The target, a response regulator receiver domain-containing protein from Pseudomonadaceae: MNKILLIDDDEDILVELQESMMLLGFVCRCASNAKLALIELDRNPDIALIISDLRMPDQSGLRLLQILNERYTEGHRIPIIITSGHADMDDVITLFRNGAADFLPKPIHYEHLVEQLKRFFPEHQMG

The starting binder, a nanobody of 113 residues: EVQLVESGGGVVQPGGSLRLSCVASRIDVRYSGMAWYRQTPGNQRDWLATIISSGGTFYADSVKGRFTVSRDNAKNTVYLQMNSLRPEDTALYYCRDVNYGYWGQGTLVTVSS

The site has three parts: a helical patch around target Val92, Ile93, Phe96 and Arg97; a loop from Thr73 to Pro79; and a stretch from Gly99 to Asp102, with Arg119, Phe120 and Pro122 nearby. At the start, the nanobody's CDR2 and framework Trp47 cover the helical patch, CDR3 lies along the loop, and CDR1 reaches target Arg119. Numbering runs sequentially along each chain and follows no antibody scheme.

All structures and binding effects here are computed, not measured. Each candidate is made from the best design so far, the incumbent, and compared with it.

## Candidate 1: position 58

Problem: What happens with leucine in place of Phe58, in the binder's CDR2?

Solution: The predicted effect is negative, and the starting design remains the incumbent. Phe58 rests against target Met89, Val92 and Phe96, whereas the leucine variant cannot be placed on the target with confidence. Leucine is hydrophobic too, but smaller and without a flat face, so this patch may need the breadth of a ring.

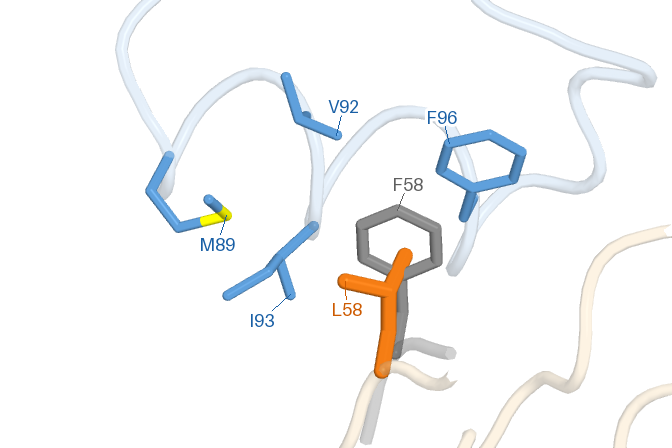
Leucine in place of Phe58 near target Met89, Val92 and Phe96, with the old side chain gray, the new one orange and target residues blue. The close-ups each come from a single predicted structure, whose polar contacts are dashed; the description keeps to bonds found in a majority of the models.

## Candidate 2: positions 52 and 58

Problem: How does CDR2 respond to valine in place of Ile52 together with tyrosine in place of Phe58?

Solution: The pair has a positive predicted effect and is carried forward. Valine, one carbon shorter than isoleucine, still touches target Phe96. Tyrosine adds a hydroxyl and keeps the ring against target Met89, Val92 and Phe96, which fits the idea that this patch suits an aromatic. With the same partners before and after, the contacts do not explain the gain, and neither change can claim it alone.

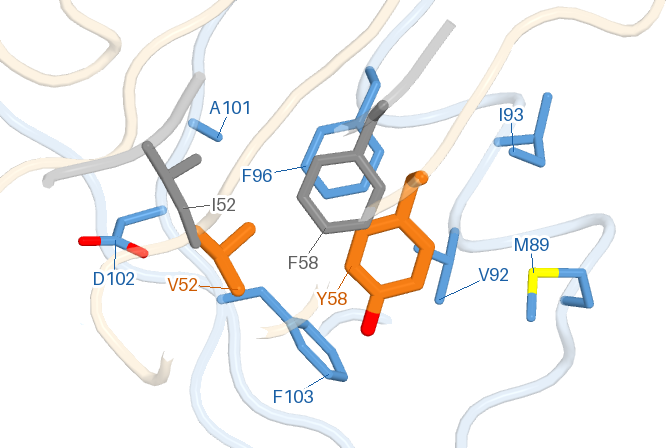
Valine in place of Ile52 and tyrosine in place of Phe58, with target Met89, Val92, Phe96 and Asp102.

## Candidate 3: position 50

Problem: What does serine in place of Thr50, also in CDR2, do?

Solution: The predicted effect is strongly negative, so threonine stays. Thr50 sits against target Phe96, and with serine there is no reliable model of the complex. Serine keeps the hydroxyl but lacks the methyl group, which suggests that this small piece of nonpolar surface matters beside the target's ring.

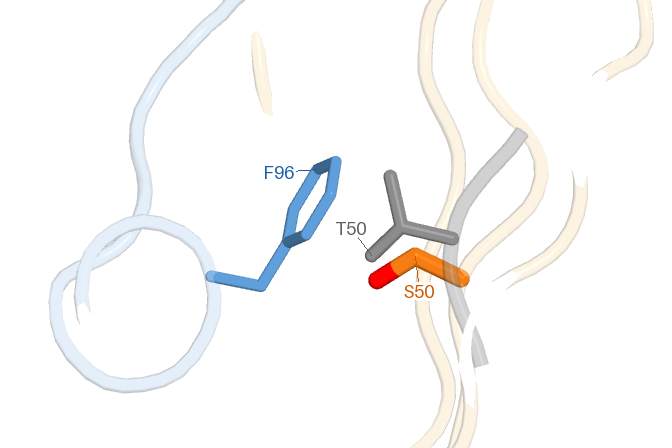
Serine in place of Thr50, beside target Phe96.

## Candidate 4: positions 32 and 56

Problem: What comes of asparagine in place of Ser32 in CDR1, plus serine in place of Gly56 in CDR2?

Solution: Together they have a positive predicted effect, giving a new incumbent. Neither position holds a steady contact with the target, before or after. The gains appear elsewhere: binder Val52 now reaches target Asp102, while binder Tyr102 packs against target Glu74 and binder Trp103 makes a backbone hydrogen bond to that same residue. The changes may adjust the loops and so the way the nanobody sits, though their separate roles are unknown.

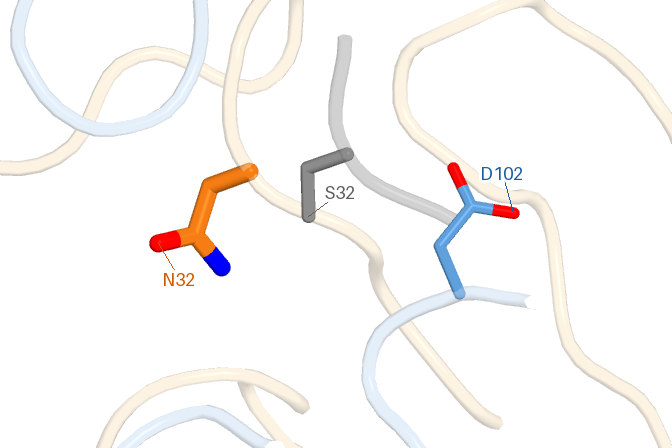
Asparagine in place of Ser32, shown with target Asp102.

## Candidate 5: position 33

Problem: How does the binder fare with alanine in place of Gly33, in CDR1?

Solution: The predicted effect is positive, and the alanine is kept. Glycine has no lasting contact here, but the new methyl group meets target Ala101. Binder Val98 shifts from that residue to target Gly99, and binder Tyr100 stops packing against target Gly75. The methyl plausibly fills a small gap, and alanine may also steady the backbone, being less flexible than glycine.

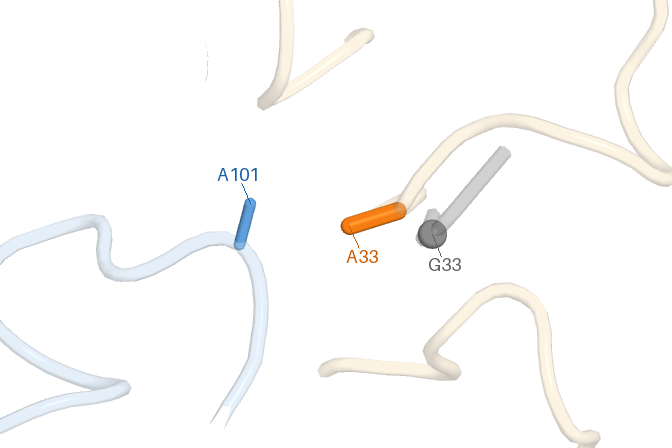
Alanine in place of Gly33, next to target Ala101.

## Candidate 6: positions 54 and 59

Problem: What follows from isoleucine in place of Ser54 and lysine in place of Tyr59, both in CDR2?

Solution: This candidate has a large negative predicted effect and is dropped. In the incumbent, Ser54 only grazes target Arg119, and Tyr59 only grazes target Ile93. The variant has no trustworthy pose. Such light contacts explain little: trading a small polar residue for a branched hydrophobe, or a ring for a charge, might disturb CDR2 itself.

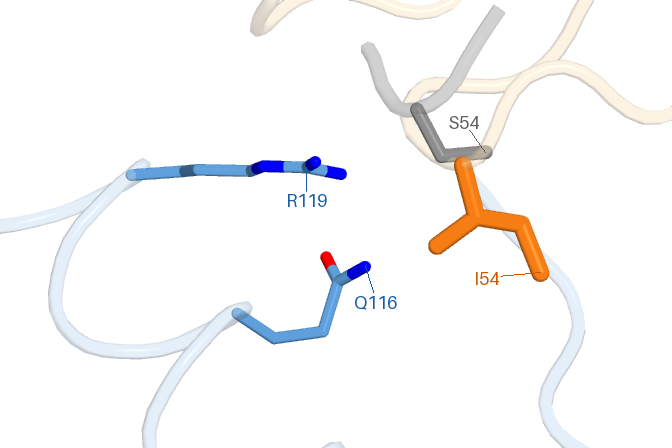
Isoleucine in place of Ser54, near target Gln116 and Arg119.

## Candidate 7: positions 31 and 53

Problem: What is the result of arginine in place of Tyr31 in CDR1, with aspartate in place of Ser53 in CDR2?

Solution: The incumbent holds, because the predicted effect is negative. Tyr31 lies against target Arg119 and Pro122, and arginine keeps only the proline contact. Asp53 touches target Arg119, as the serine does, and adds a salt bridge to it, but also brings its negative charge close to target Asp102. That repulsion, the lost tyrosine contact, or both may outweigh the salt bridge. A new charge has to suit all of its neighbours.

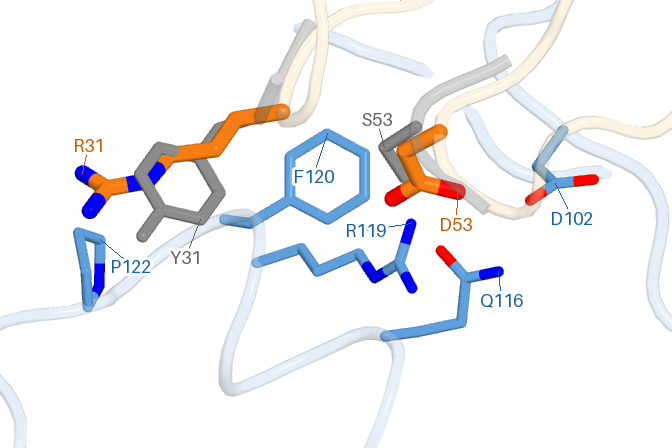
Arginine in place of Tyr31 and aspartate in place of Ser53, with target Asp102, Arg119 and Pro122.

## Candidate 8: position 100

Problem: What happens in CDR3 with phenylalanine in place of Tyr100?

Solution: The predicted effect is sharply negative, and the change is discarded. Tyr100 forms backbone-to-backbone hydrogen bonds with target Gly75 and Arg77 and leans on target Pro79. Phenylalanine retains only the bond to Gly75. Since the missing hydroxyl is not part of those backbone bonds, its influence is probably indirect, perhaps through how a wholly nonpolar ring settles against the target loop.

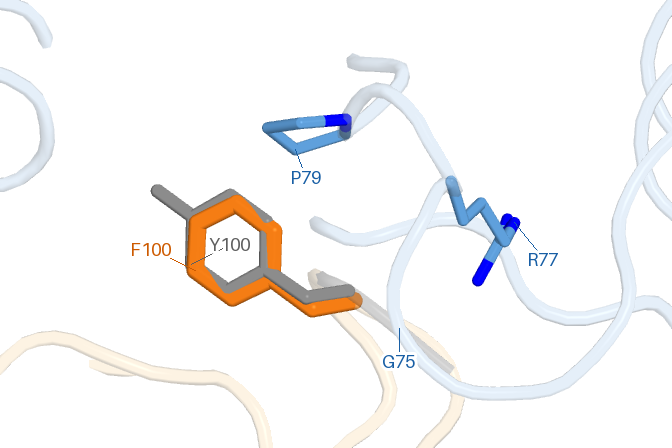
Phenylalanine in place of Tyr100, with target Gly75, Arg77 and Pro79.

## Candidate 9: positions 50 and 98

Problem: How do alanine in place of Thr50 in CDR2 and methionine in place of Val98 in CDR3 work together?

Solution: Their predicted effect is strongly negative, and neither is kept. Thr50 normally meets target Phe96, while Val98 touches target Gly99 and makes a backbone hydrogen bond to target Arg77. The variant yields no dependable arrangement. Shrinking Thr50 could be enough, given the serine result, but the longer methionine might also crowd CDR3. The two effects cannot be separated.

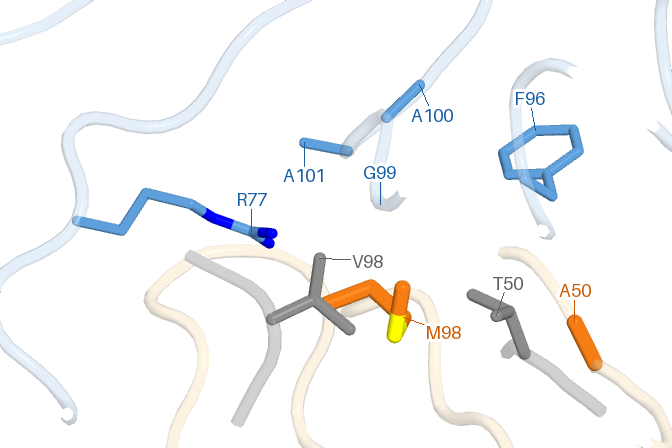
Alanine in place of Thr50 and methionine in place of Val98, with target Arg77, Phe96 and Gly99.

## Candidate 10: positions 54 and 100

Problem: What about aspartate in place of Ser54 in CDR2, combined with asparagine in place of Tyr100 in CDR3?

Solution: A large negative effect is predicted, leaving the incumbent as it is. Ser54 has just a glancing contact with target Arg119, while Tyr100 ties CDR3 to target Gly75, Arg77 and Pro79. Aspartate could in principle pair with the arginine, but no convincing complex emerges to show it. Either change could be responsible.

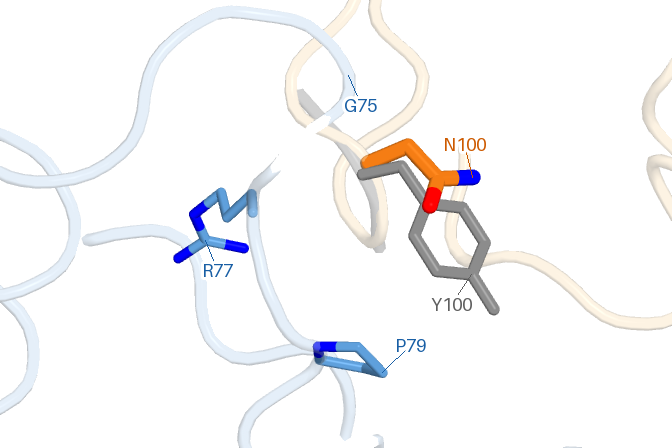
Asparagine in place of Tyr100, with the variant laid onto the earlier design's pose beside target Gly75, Arg77 and Pro79.

## Candidate 11: position 54

Problem: What does tyrosine in place of Ser54 do to CDR2?

Solution: The predicted effect is markedly negative, so serine remains. Where serine just brushes target Arg119, tyrosine reaches the backbone of target Phe103 and forms a hydrogen bond. Binder Ser53 also gains a hydrogen bond to target Arg119. These contacts do not account for the loss, and they show that extra hydrogen bonds need not improve predicted binding.

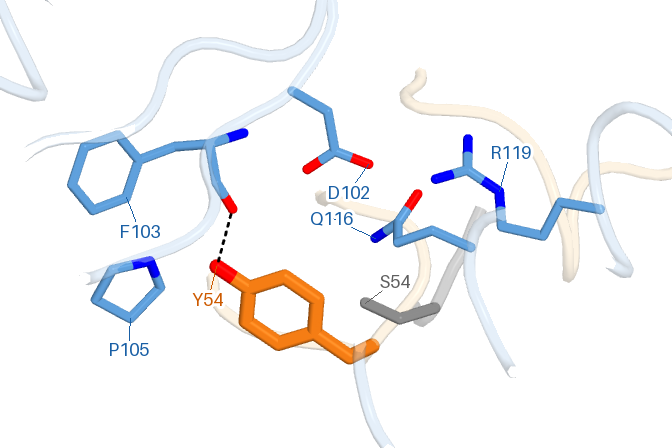
Tyrosine in place of Ser54, with target Asp102, Phe103 and Arg119.

## Candidate 12: position 99

Problem: How does isoleucine in place of Asn99, in CDR3, turn out?

Solution: Here the predicted effect is negative by a wide margin, and asparagine stays. Asn99 nestles against target Pro79, but the isoleucine variant's position is uncertain. A hydrophobe might seem a natural partner for proline. Isoleucine branches close to the backbone, however, and has no polar amide, and either difference could upset this part of CDR3.

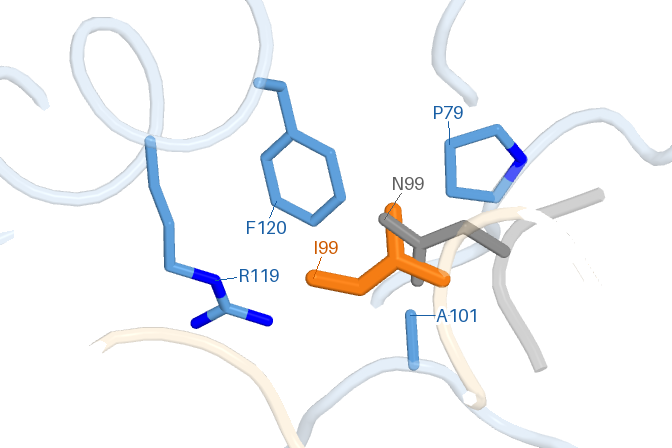
Isoleucine in place of Asn99, near target Pro79, Ala101 and Phe120.

## Candidate 13: position 54

Problem: What is the outcome with alanine in place of Ser54, in CDR2?

Solution: The predicted effect is heavily negative, and the candidate is set aside. Serine's slight touch on target Arg119 gives way to a complex that cannot be modelled with confidence. Alanine only removes the hydroxyl, so excess bulk cannot explain every loss at this position. Serine may support the shape of the CDR2 turn, although its target contacts offer no direct evidence.

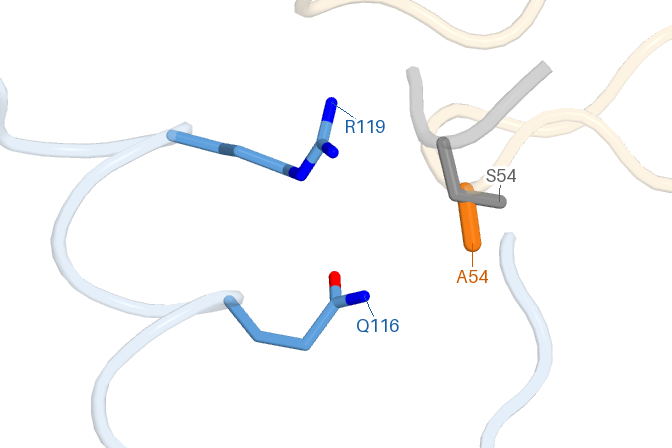
Alanine in place of Ser54, near target Gln116 and Arg119.

## Candidate 14: position 101

Problem: What happens with arginine in place of Gly101, in the binder's CDR3?

Solution: The change brings a large negative predicted effect and is not adopted. Gly101 skims target Glu74, Gly75 and Arg77, and with arginine no clear pose is found. Although the glutamate offers an opposite charge, a long side chain may lack room here or be repelled by target Arg77. CDR3 may also depend on backbone angles that come easily only to glycine.

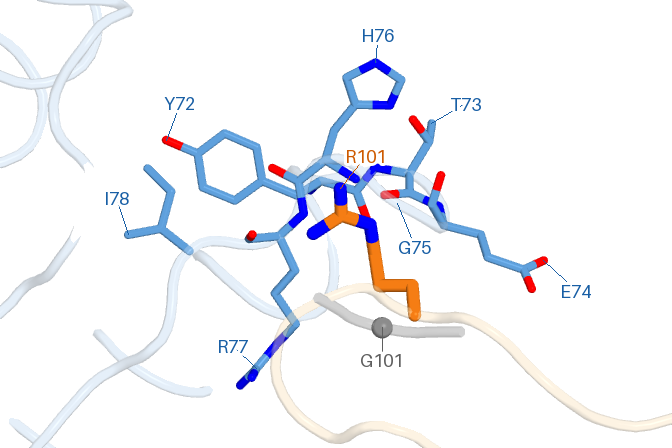
Arginine in place of Gly101, with the variant laid onto the earlier design's pose beside target Glu74, Gly75 and Arg77.

## Candidate 15: position 100

Problem: What does asparagine in place of Tyr100 do on its own in CDR3?

Solution: Its predicted effect is strongly negative, and the incumbent is unchanged. Tyrosine bonds to the backbone of target Gly75 and Arg77 and touches Pro79, whereas the asparagine variant has no reliable placement. This change alone could therefore account for the loss in candidate 10. A short polar side chain apparently cannot stand in for tyrosine.

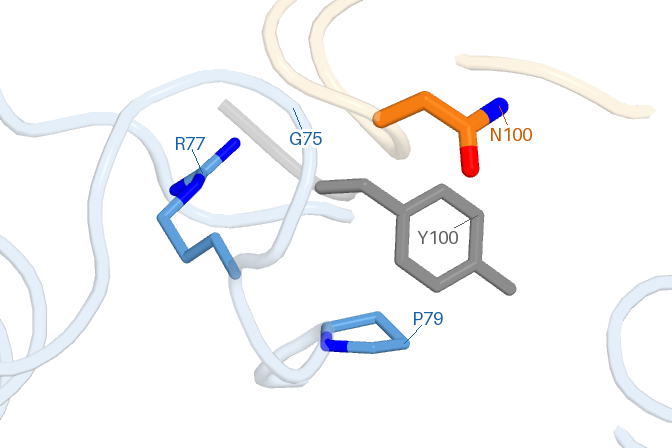
Asparagine in place of Tyr100, with target Gly75, Arg77 and Pro79.

## Candidate 16: position 100

Problem: How does CDR3 fare with lysine in place of Tyr100?

Solution: The predicted effect is positive, and this candidate becomes the incumbent. Lysine preserves the backbone hydrogen bonds to target Gly75 and Arg77, and packs against Gly75 instead of Pro79. Neither the ring nor the proline contact is essential, then. Lysine and tyrosine both have a long reach and a polar tip, a combination that phenylalanine and asparagine lack and that may help the backbones stay paired. No salt bridge appears, so the gain cannot be assigned to charge pairing.

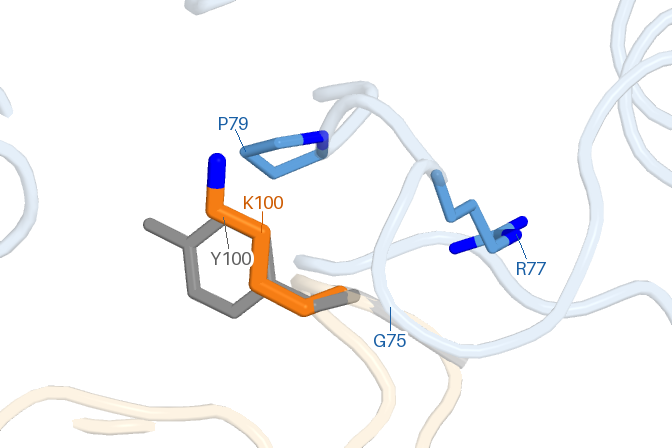
Lysine in place of Tyr100, with target Gly75, Arg77 and Pro79.

## Candidate 17: position 33

Problem: What comes of valine in place of Ala33, in CDR1?

Solution: The predicted effect is steeply negative, so alanine is retained. Ala33 fits against target Ala101, while the valine variant gives no credible pose. Alanine does better than both glycine and valine, which suggests a space with room for one methyl group but not for a branched side chain.

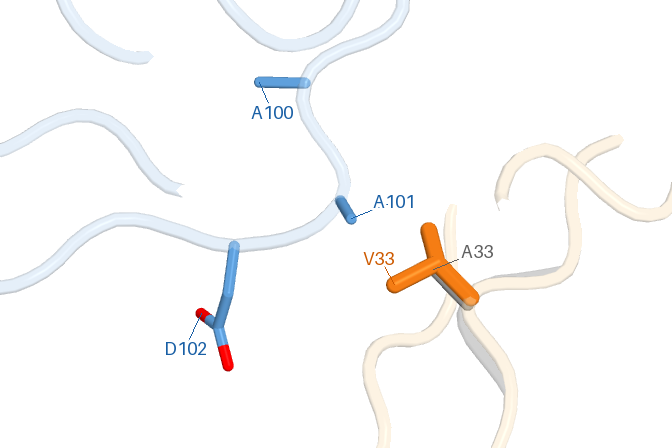
Valine in place of Ala33, with the variant laid onto the earlier design's pose beside target Ala100, Ala101 and Asp102.

## The resulting design

The best design overall is candidate 16: EVQLVESGGGVVQPGGSLRLSCVASRIDVRYNAMAWYRQTPGNQRDWLATIVSSGSTYYADSVKGRFTVSRDNAKNTVYLQMNSLRPEDTALYYCRDVNKGYWGQGTLVTVSS

It differs from the start at binder Asn32, Ala33, Val52, Ser56, Tyr58 and Lys100. Its modelled interface is confident, and the combined predicted effect is strongly positive.

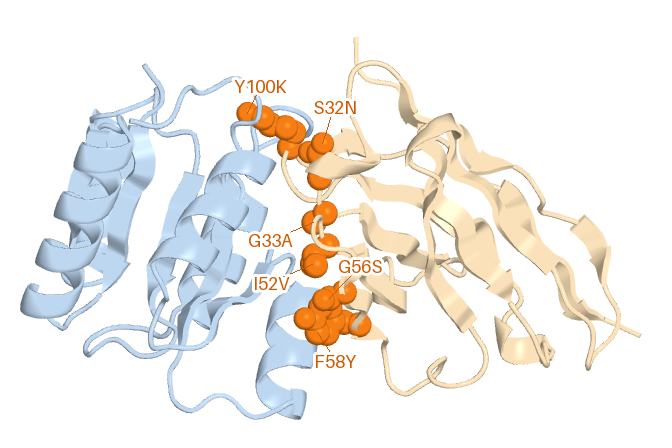
The whole final complex, with the target pale blue, the binder pale orange and the side chains that differ from the start as orange spheres.

## What this target wants

On the helical patch, the predictions favor close nonpolar packing around target Phe96, supplied by binder Trp47, Thr50, Val52 and an aromatic ring at position 58. Against target Ala101, they favor a single methyl group at binder position 33.

Along the target loop, they favor backbone hydrogen bonds from binder Val98, Lys100 and Trp103 to target Arg77, Gly75 and Glu74. Binder position 100 does best with a long, polar-tipped side chain, flanked by Asn99 and Gly101. Binder Arg96 remains near the like charge of target Arg77, and whether that costs anything is untested.

Near target Arg119, the predictions favor keeping binder Tyr31, Ser53 and Ser54, the last despite its faint contact. On the binder, they argue against shrinking Thr50, removing the ring at 58, enlarging Ala33 or Gly101, and putting isoleucine at 99 or phenylalanine or asparagine at 100. More tentatively, they caution against an acidic side chain that reaches target Arg119 only by approaching target Asp102.